Client: The target is the ribosome assembly RNA-binding protein YhbY from Gammaproteobacteria.

Target sequence: MTATAKPLSEKQKKHLRGLAHALAPVSHLGNAGVTDAFLAELETTLAHHELIKLKVLAPDRTQRDTTIETLVERTGAIVITRIGNIAVLYRPNPGGPQLELPEN

Starting nanobody: QVQLVESGGGLVQAGGSLRLSCAASGYTSGIFLMGWFRQAPGKEREGVAAMYIYTGTTLYADSVKGRFTISRDKGKNTVYLQMDSLKPEDTATYYCAAYEPGGLTGRYVQWGQGTQVTVSS

Predicted starting complex, target first:
């Protein structure tokens, strides 16, 4: 069985950015970086709230971007947008997304 | 590319048990989630159980909580679904799924061929 890529459409991303506008950051990633404890908390948060804001504190943009890439690789979350130190992450529940997205 | 092979399906009487296996092969290093879906004739495919690979976090559909257990072999790309206290309504084709990040815009889903589970009353 061959899998295919399932990227979000620009319409779907715009919808998610709109929903995210009113959200407050749910947690902060600090100096300890991406630890097992942080990942466990992040997994719980994403399982309950498919769309979240995360504050990523890093010494510079390059390290922040690397940290966000690590989070994507470990969680499978999709980066909807980045504003300063804020990353908006979306991860639909695998059995059935809770957030309704417009059709592409 | 990831390939998934399910096994362990069959016919069982209500109250019985089955254990499904799903072996992933190929380029498996990017898999962040593996799980089980099922589809009965004329119905939509629905999620049953899933495991986030890096944390071990598990998810279950309400209809199977307490009866089904997802697990995996550490160091191997194989997940199992232990199905206990089976009911006729669990009858379906069970599919393994593996999820990979699709970069910043999406994700990829790979499906297995499916294995039939039939629970007789």
């Amino acid at each position: 069985m061959t899998a295919t890529a399932k990227p979000l459409s620009e319409k779907q991303k715009k919808h998610l950015r709109g929903l995210a506008h009113a959200l407050a950051p749910v947690s902060h990633l600090g100096n300890a970086g991406v630890t097992d404890a942080f990942l466990a908390e992040l997994e719980t948060t994403l399982a309950h709230h498919e769309l979240i804001k995360l504050k990523v504190l890093a010494p510079d943009r390059t390290q922040r971007d690397t940290t966000i890439e690590t989070l994507v690789e470990r969680t499978g979350a999709i980066v909807i947008t980045r504003i300063g130190n804020i990353a908006v992450l979306y991860r639909p529940n695998p059995g059935g997304p809770q957030l309704e997205l417009p059709e592409n | 590319q990831v390939q998934l092979v399910e096994s362990g399906g069959g016919l069982v009487q209500a109250g019985g048990s089955l254990r499904l296996s799903c072996a992933a092969s190929g380029y498996t290093s990017g898999i962040f989630l593996m799980g089980w879906f099922r589809q009965a004739p004329g119905k939509e495919r629905e999620g049953v159980a899933a495991m986030y690979i890096y944390t071990g976090t598990t998810l279950y559909a309400d209809s199977v909580k307490g009866r089904f257990t997802i697990s995996r072999d550490k160091g191997k790309n194989t997940v199992y679904l232990q199905m206990d206290s089976l009911k006729p309504e669990d009858t379906a084709t069970y599919y393994c799924a593996a999820y990979e990040p699709g970069g910043l815009t999406g994700r990829y889903v790979q499906w297995g061929q499916g294995t039939q589970v039939t629970v007789s009353s």

Consultant: Every structure and outcome here is computed, and no affinity is measured.

Client: Numbering the nanobody sequentially, what does Tyr99Val in CDR3 do?

Consultant: Predicted binding is reduced. Tyr99 only grazes the target's Pro94, yet valine leaves no reliable pose. So marginal a contact hardly explains that, and the starting design remains the baseline.

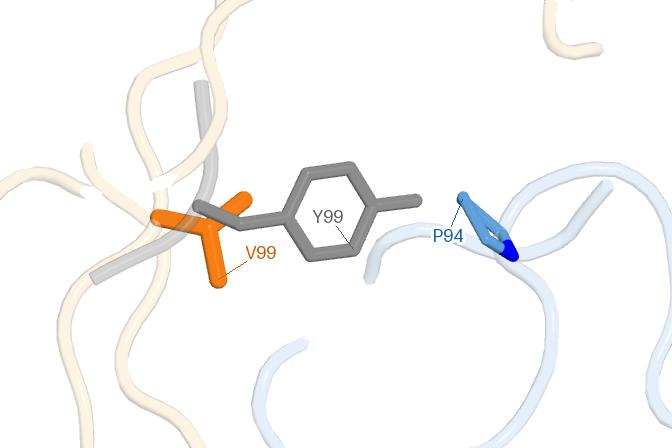
Tyr99Val near target Pro94, with the old side chain gray, the new one orange and target residues blue. Dashes in these pictures mark polar contacts in a single prediction; the description keeps to bonds found in a majority of the models.

Client: And Tyr99Leu?

Consultant: Predicted binding is unchanged, so the baseline stays. Leucine makes no lasting target contact, and binder Tyr52 loses its hydrogen bond to target Arg91. The ring seems dispensable; perhaps valine is too short or branches too near the backbone.

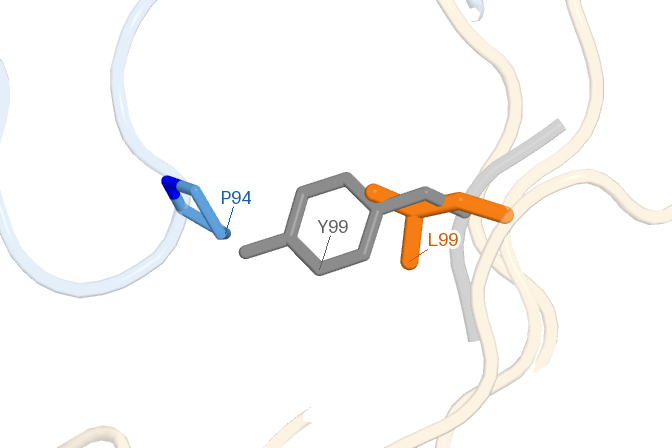
Tyr99Leu near target Pro94.

Client: What about Pro101Asn, also in CDR3?

Consultant: Expected binding holds level, and proline stays. Packing against target Glu73 gives way to a hydrogen bond with the Val72 backbone. Binder Thr57 gains target Glu43 while binder Leu104 loses target Val79, so the changes may cancel.

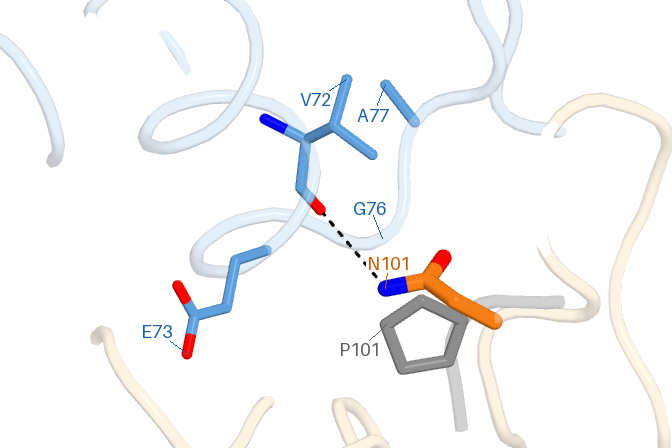
Pro101Asn with target Val72, Glu73, Gly76 and Ala77.

Client: What comes of Gly102Ile next door?

Consultant: This is expected to be a stronger binder and becomes the baseline. Neither residue steadily touches the target, but binder Leu104 now lies against the target's helical Glu69 and Val72, and binder Thr57 against Glu43. Replacing flexible glycine may settle CDR3 into a better shape.

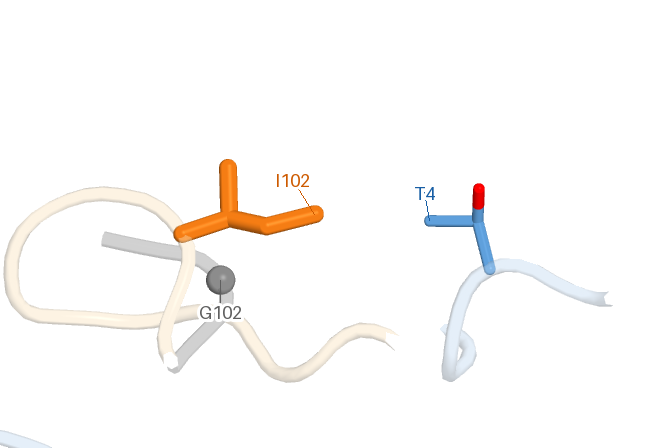
Gly102Ile near target Thr4.

Client: How do Thr55Asn in CDR2 and Tyr108Pro in CDR3 fare together?

Consultant: Predicted binding is greatly reduced, and the pair is dropped. Thr55 rests on target Leu39 and Glu43, and Tyr108 on target Thr4, but the variant has no dependable pose. This round cannot separate the two mutations.

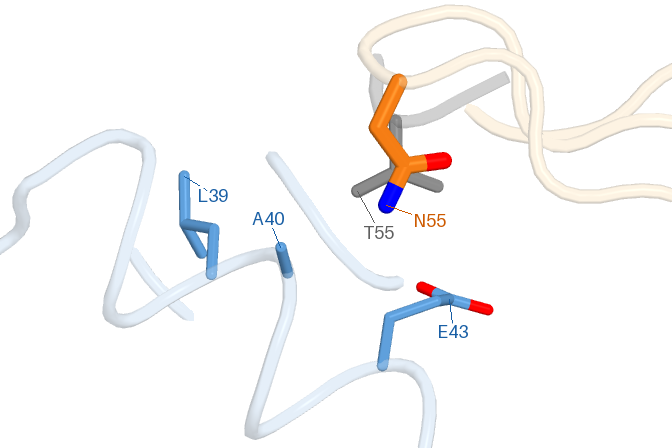
Thr55Asn, laid onto the earlier pose, with target Leu39, Ala40 and Glu43.

Client: And Thr55Asn alone?

Consultant: It too is expected to be a much weaker binder, again without a credible pose, so threonine stays. Its methyl group probably suits the helix surface at target Leu39 better than a polar amide. This mutation suffices for the loss, leaving Tyr108Pro's effect unknown.

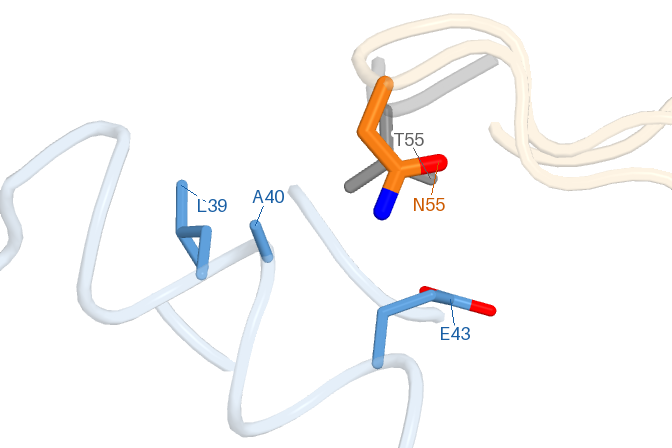
Thr55Asn alone, laid onto the earlier pose, with target Leu39, Ala40 and Glu43.

Client: What happens with Phe32Thr in CDR1?

Consultant: Predicted binding falls sharply, and phenylalanine is kept. Its ring covers target Thr75 and Gly76, where a helix ends; threonine yields no trustworthy pose. Glycine leaves backbone exposed, which a broad ring plausibly covers better than a small polar group.

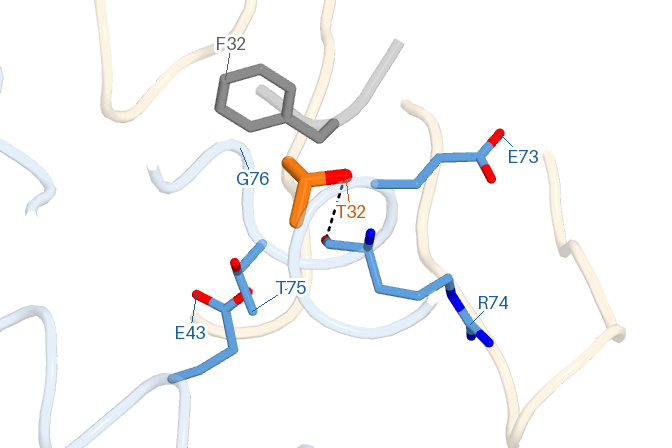
Phe32Thr with target Glu43, Glu73, Arg74, Thr75 and Gly76.

Client: How about Leu59Trp in CDR2?

Consultant: Predicted binding is greatly improved, making this the baseline. Leucine touches target Pro94, whereas tryptophan spans Pro94 and Gly95. Binder Ala50 and Tyr52 also close on Pro94, though Tyr52 leaves Glu43, and binder Val109 meets target Ala3. Aromatic rings stack well on proline, which likely helps enclose this loop.

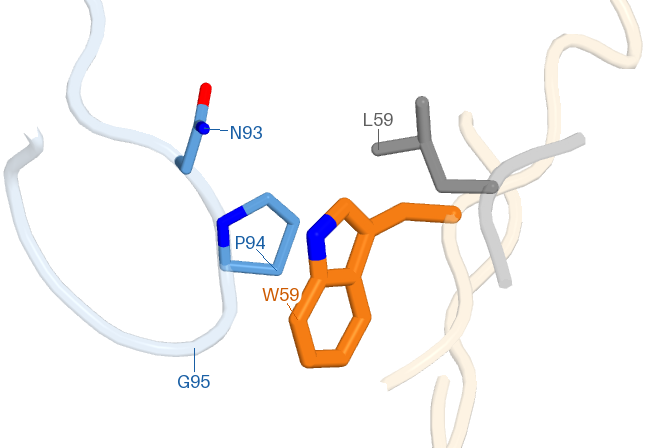
Leu59Trp with target Asn93, Pro94 and Gly95.

Client: And Ala50Pro in the same CDR?

Consultant: We expect a far weaker binder, so alanine stays. Both residues touch target Pro94, but binder Arg107, Tyr108 and Trp111 lose contacts with target Pro92, Ala3 and Met1, respectively. Proline may distort the binder's backbone and displace CDR3.

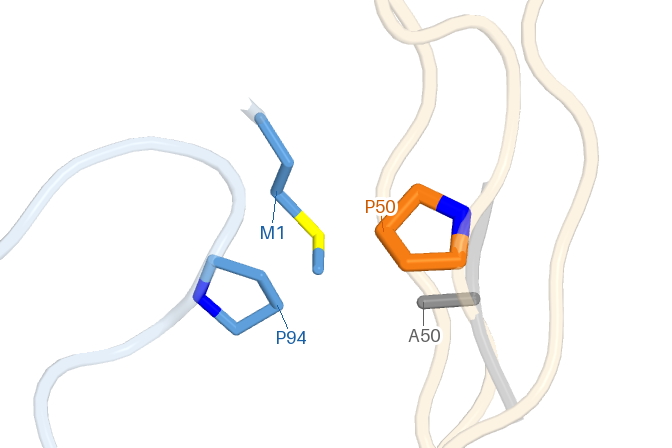
Ala50Pro with target Met1 and Pro94.

Client: What does Arg107Ser do in CDR3?

Consultant: It reduces predicted binding and is set aside. Arginine pairs backbones with target Ala5, lies against Ala5 and Pro92, and hydrogen-bonds to the Gly76 backbone. Serine merely brushes Ala5, apparently too short to bridge these segments, although binder Tyr52 regains target Glu43.

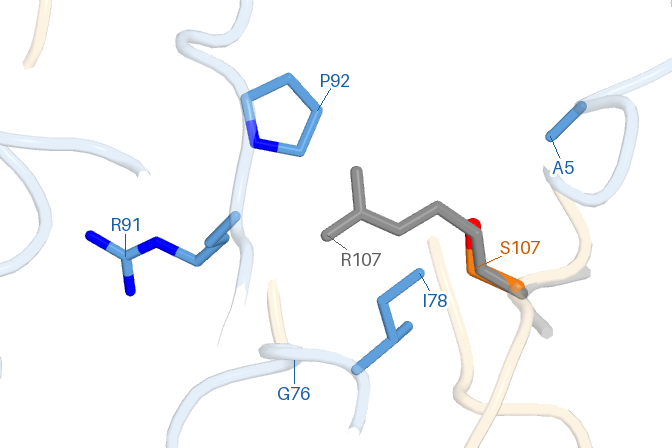
Arg107Ser with target Ala5, Gly76, Ile78, Arg91 and Pro92.

Client: And Val109Ile, further along?

Consultant: Predicted binding is unchanged, as is the baseline. This position's backbone hydrogen bond moves from target Ala3 to Thr4, binder Trp111's moves from Met1 to Thr2, and binder Arg107 releases Ala5. The target's N-terminal strand seems to slide by one residue into a comparable pairing.

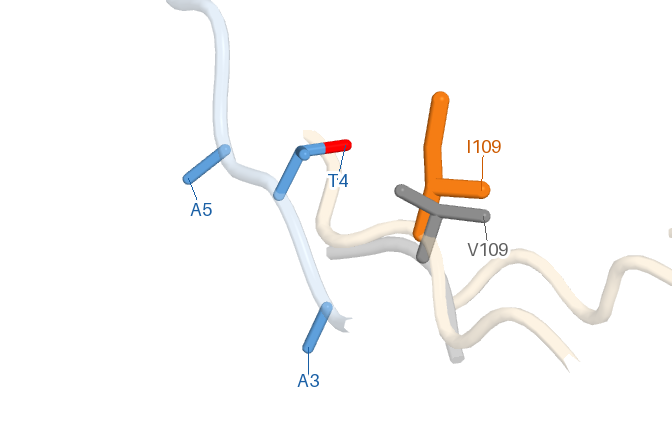
Val109Ile with target Ala3, Thr4 and Ala5.

Client: How does Phe32Val fare?

Consultant: Expected binding is much weaker, so Phe32 remains. Valine touches target Glu73 and Gly76 but misses Thr75, while binder Arg107 loses target Gly76 and Pro92. Taken with threonine, this suggests that the ring's size or shape matters beyond hydrophobicity.

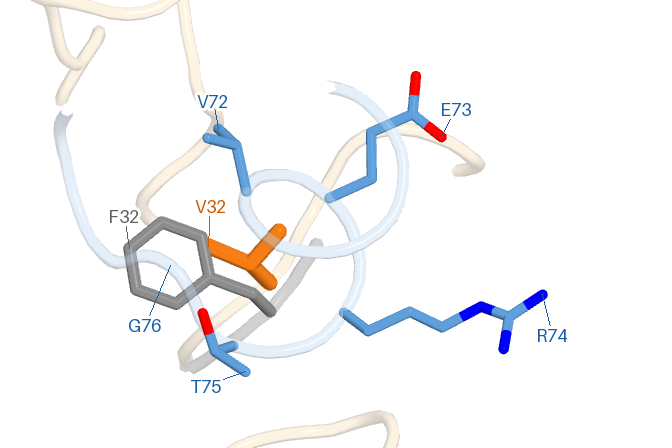
Phe32Val with target Val72, Glu73, Arg74, Thr75 and Gly76.

Client: What about Tyr54Phe in CDR2?

Consultant: Predicted binding is about the same, and tyrosine is retained. Removing the hydroxyl costs hydrogen bonds to target Asp36 and Arg74, and the Leu39 contact also goes, but the ring still meets Arg74. Those bonds may add little because water competes for them.

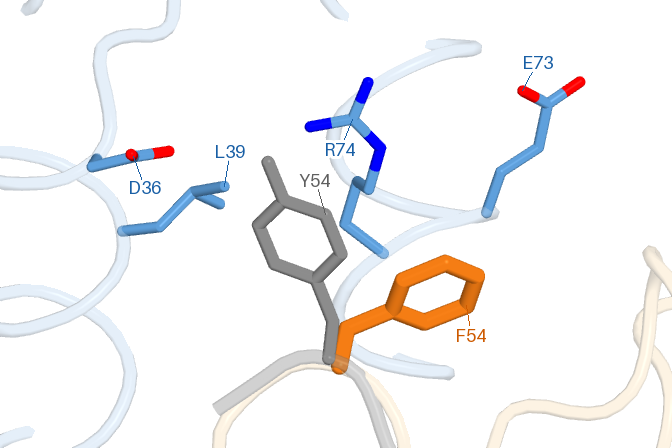
Tyr54Phe with target Asp36, Leu39, Glu73 and Arg74.

Client: And Thr105Leu in CDR3?

Consultant: This is expected to be a weaker binder and is not kept. Threonine skims target Ile78 and Val79; leucine adds only a glancing contact with Lys13. Binder Arg107 loses its backbone bond to target Ala5 and its Pro92 contact, so the extra bulk may unsettle the loop.

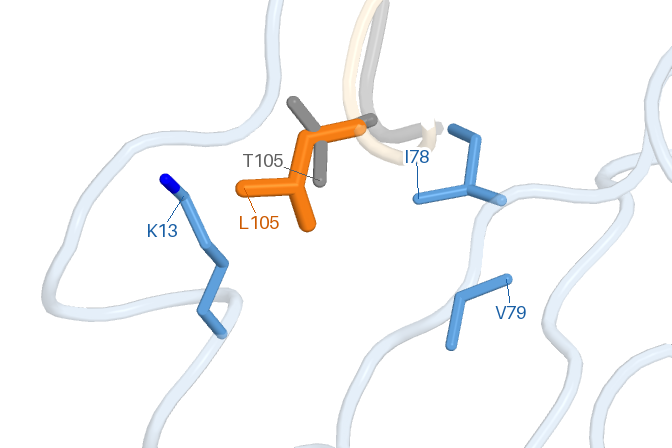
Thr105Leu with target Lys13, Ile78 and Val79.

Client: What if Thr57Leu in CDR2 accompanies Val109Ile?

Consultant: Predicted binding is improved, and both join the baseline. Leu57, like threonine, lies against target Glu43, while binder Tyr52 regains Glu43 and Thr55 gains Leu39. Ile109 again pairs with target Thr4 and now touches Lys6. Since Val109Ile alone is neutral, the gain probably comes from leucine covering glutamate's carbon chain, or from the combination.

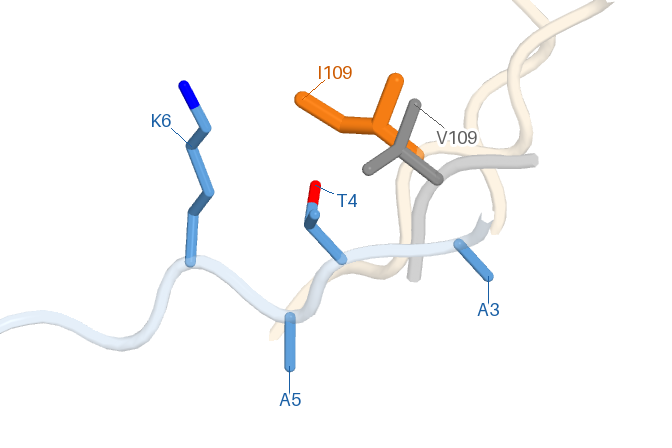
Val109Ile with target Ala3, Thr4, Ala5 and Lys6.

Client: What does Pro101Leu give?

Consultant: A large drop in predicted binding, so proline stays. Leucine turns faint contacts with target Val72 and Glu73 into firm ones and adds Gly76, but binder Arg107 and Trp111 lose hydrogen bonds to target Gly76 and Thr2. Since asparagine is tolerated in an earlier round, hydrophobic bulk seems a likelier cause than losing proline.

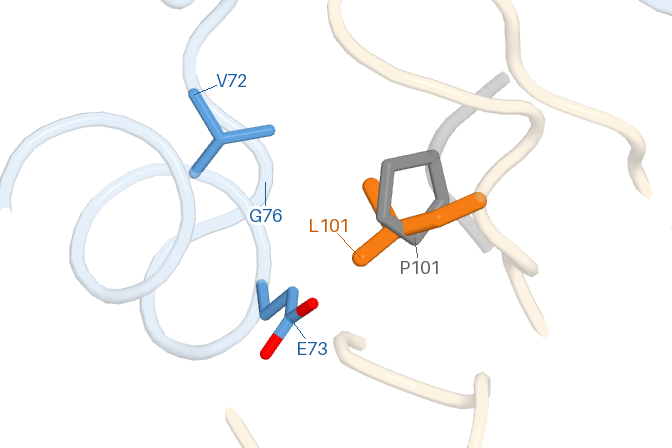
Pro101Leu with target Val72, Glu73 and Gly76.

Client: And Gly106Asn in CDR3?

Consultant: Predicted binding is unchanged, and glycine remains. Where it has no steady contact, asparagine hydrogen-bonds to the target's Ala5 backbone and touches Pro7. Binder Thr55 loses its hydrogen bond to target Glu43, possibly offsetting that.

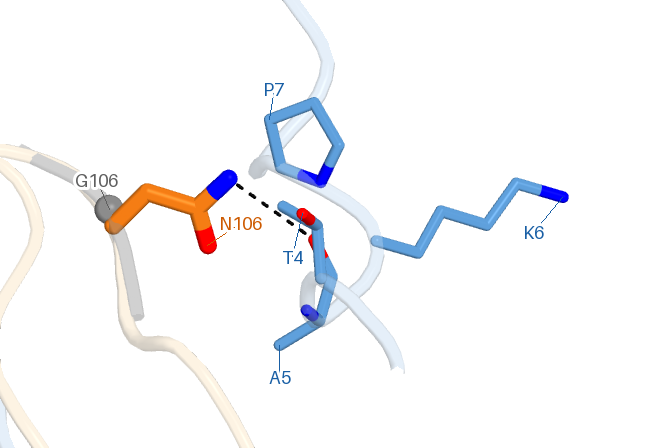
Gly106Asn with target Thr4, Ala5, Lys6 and Pro7.

Client: Which design comes out best overall?

Consultant: The one carrying Thr57Leu, Leu59Trp, Gly102Ile and Val109Ile. It has a confidently modelled interface and is expected to be a much stronger binder than the start.

Its sequence: QVQLVESGGGLVQAGGSLRLSCAASGYTSGIFLMGWFRQAPGKEREGVAAMYIYTGLTWYADSVKGRFTISRDKGKNTVYLQMDSLKPEDTATYYCAAYEPIGLTGRYIQWGQGTQVTVSS

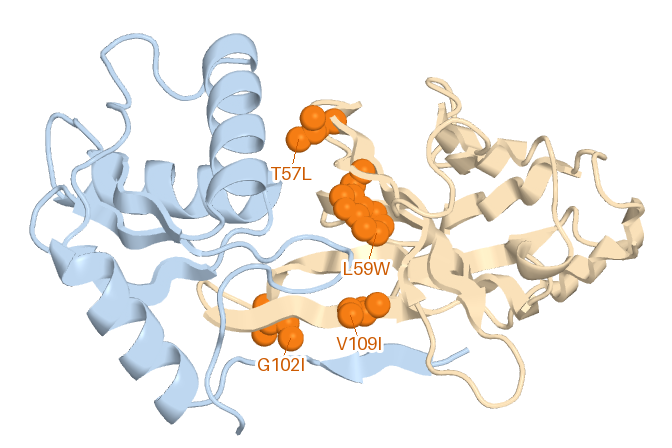
The whole final complex, with the target pale blue, the binder pale orange and side chains that differ from the start as orange spheres.

Client: So what does this target want from a binder?

Consultant: The predictions favor broad aromatic rings over its proline and glycine surfaces: binder Trp59 on target Pro94 and Gly95, with Ala50 alongside, and binder Phe32 on target Thr75 and Gly76. Against the target's Leu39 and Glu43 helix, they favor Thr55 and probably Leu57, while either tested ring at binder position 54 suits target Arg74.

In CDR3, they favor isoleucine over glycine at 102, Leu104 against target Glu69, Val72 and Val79, and a long Arg107 reaching target Gly76 and Pro92. The backbones of binder residues 107, 109 and 111 pair with the target's N-terminal segment.

They argue against small residues at binder positions 32 and 107, asparagine at 55, proline at 50, valine at 99, and leucine at 101 or 105. A new contact tends to bring no predicted gain when existing ones are lost with it.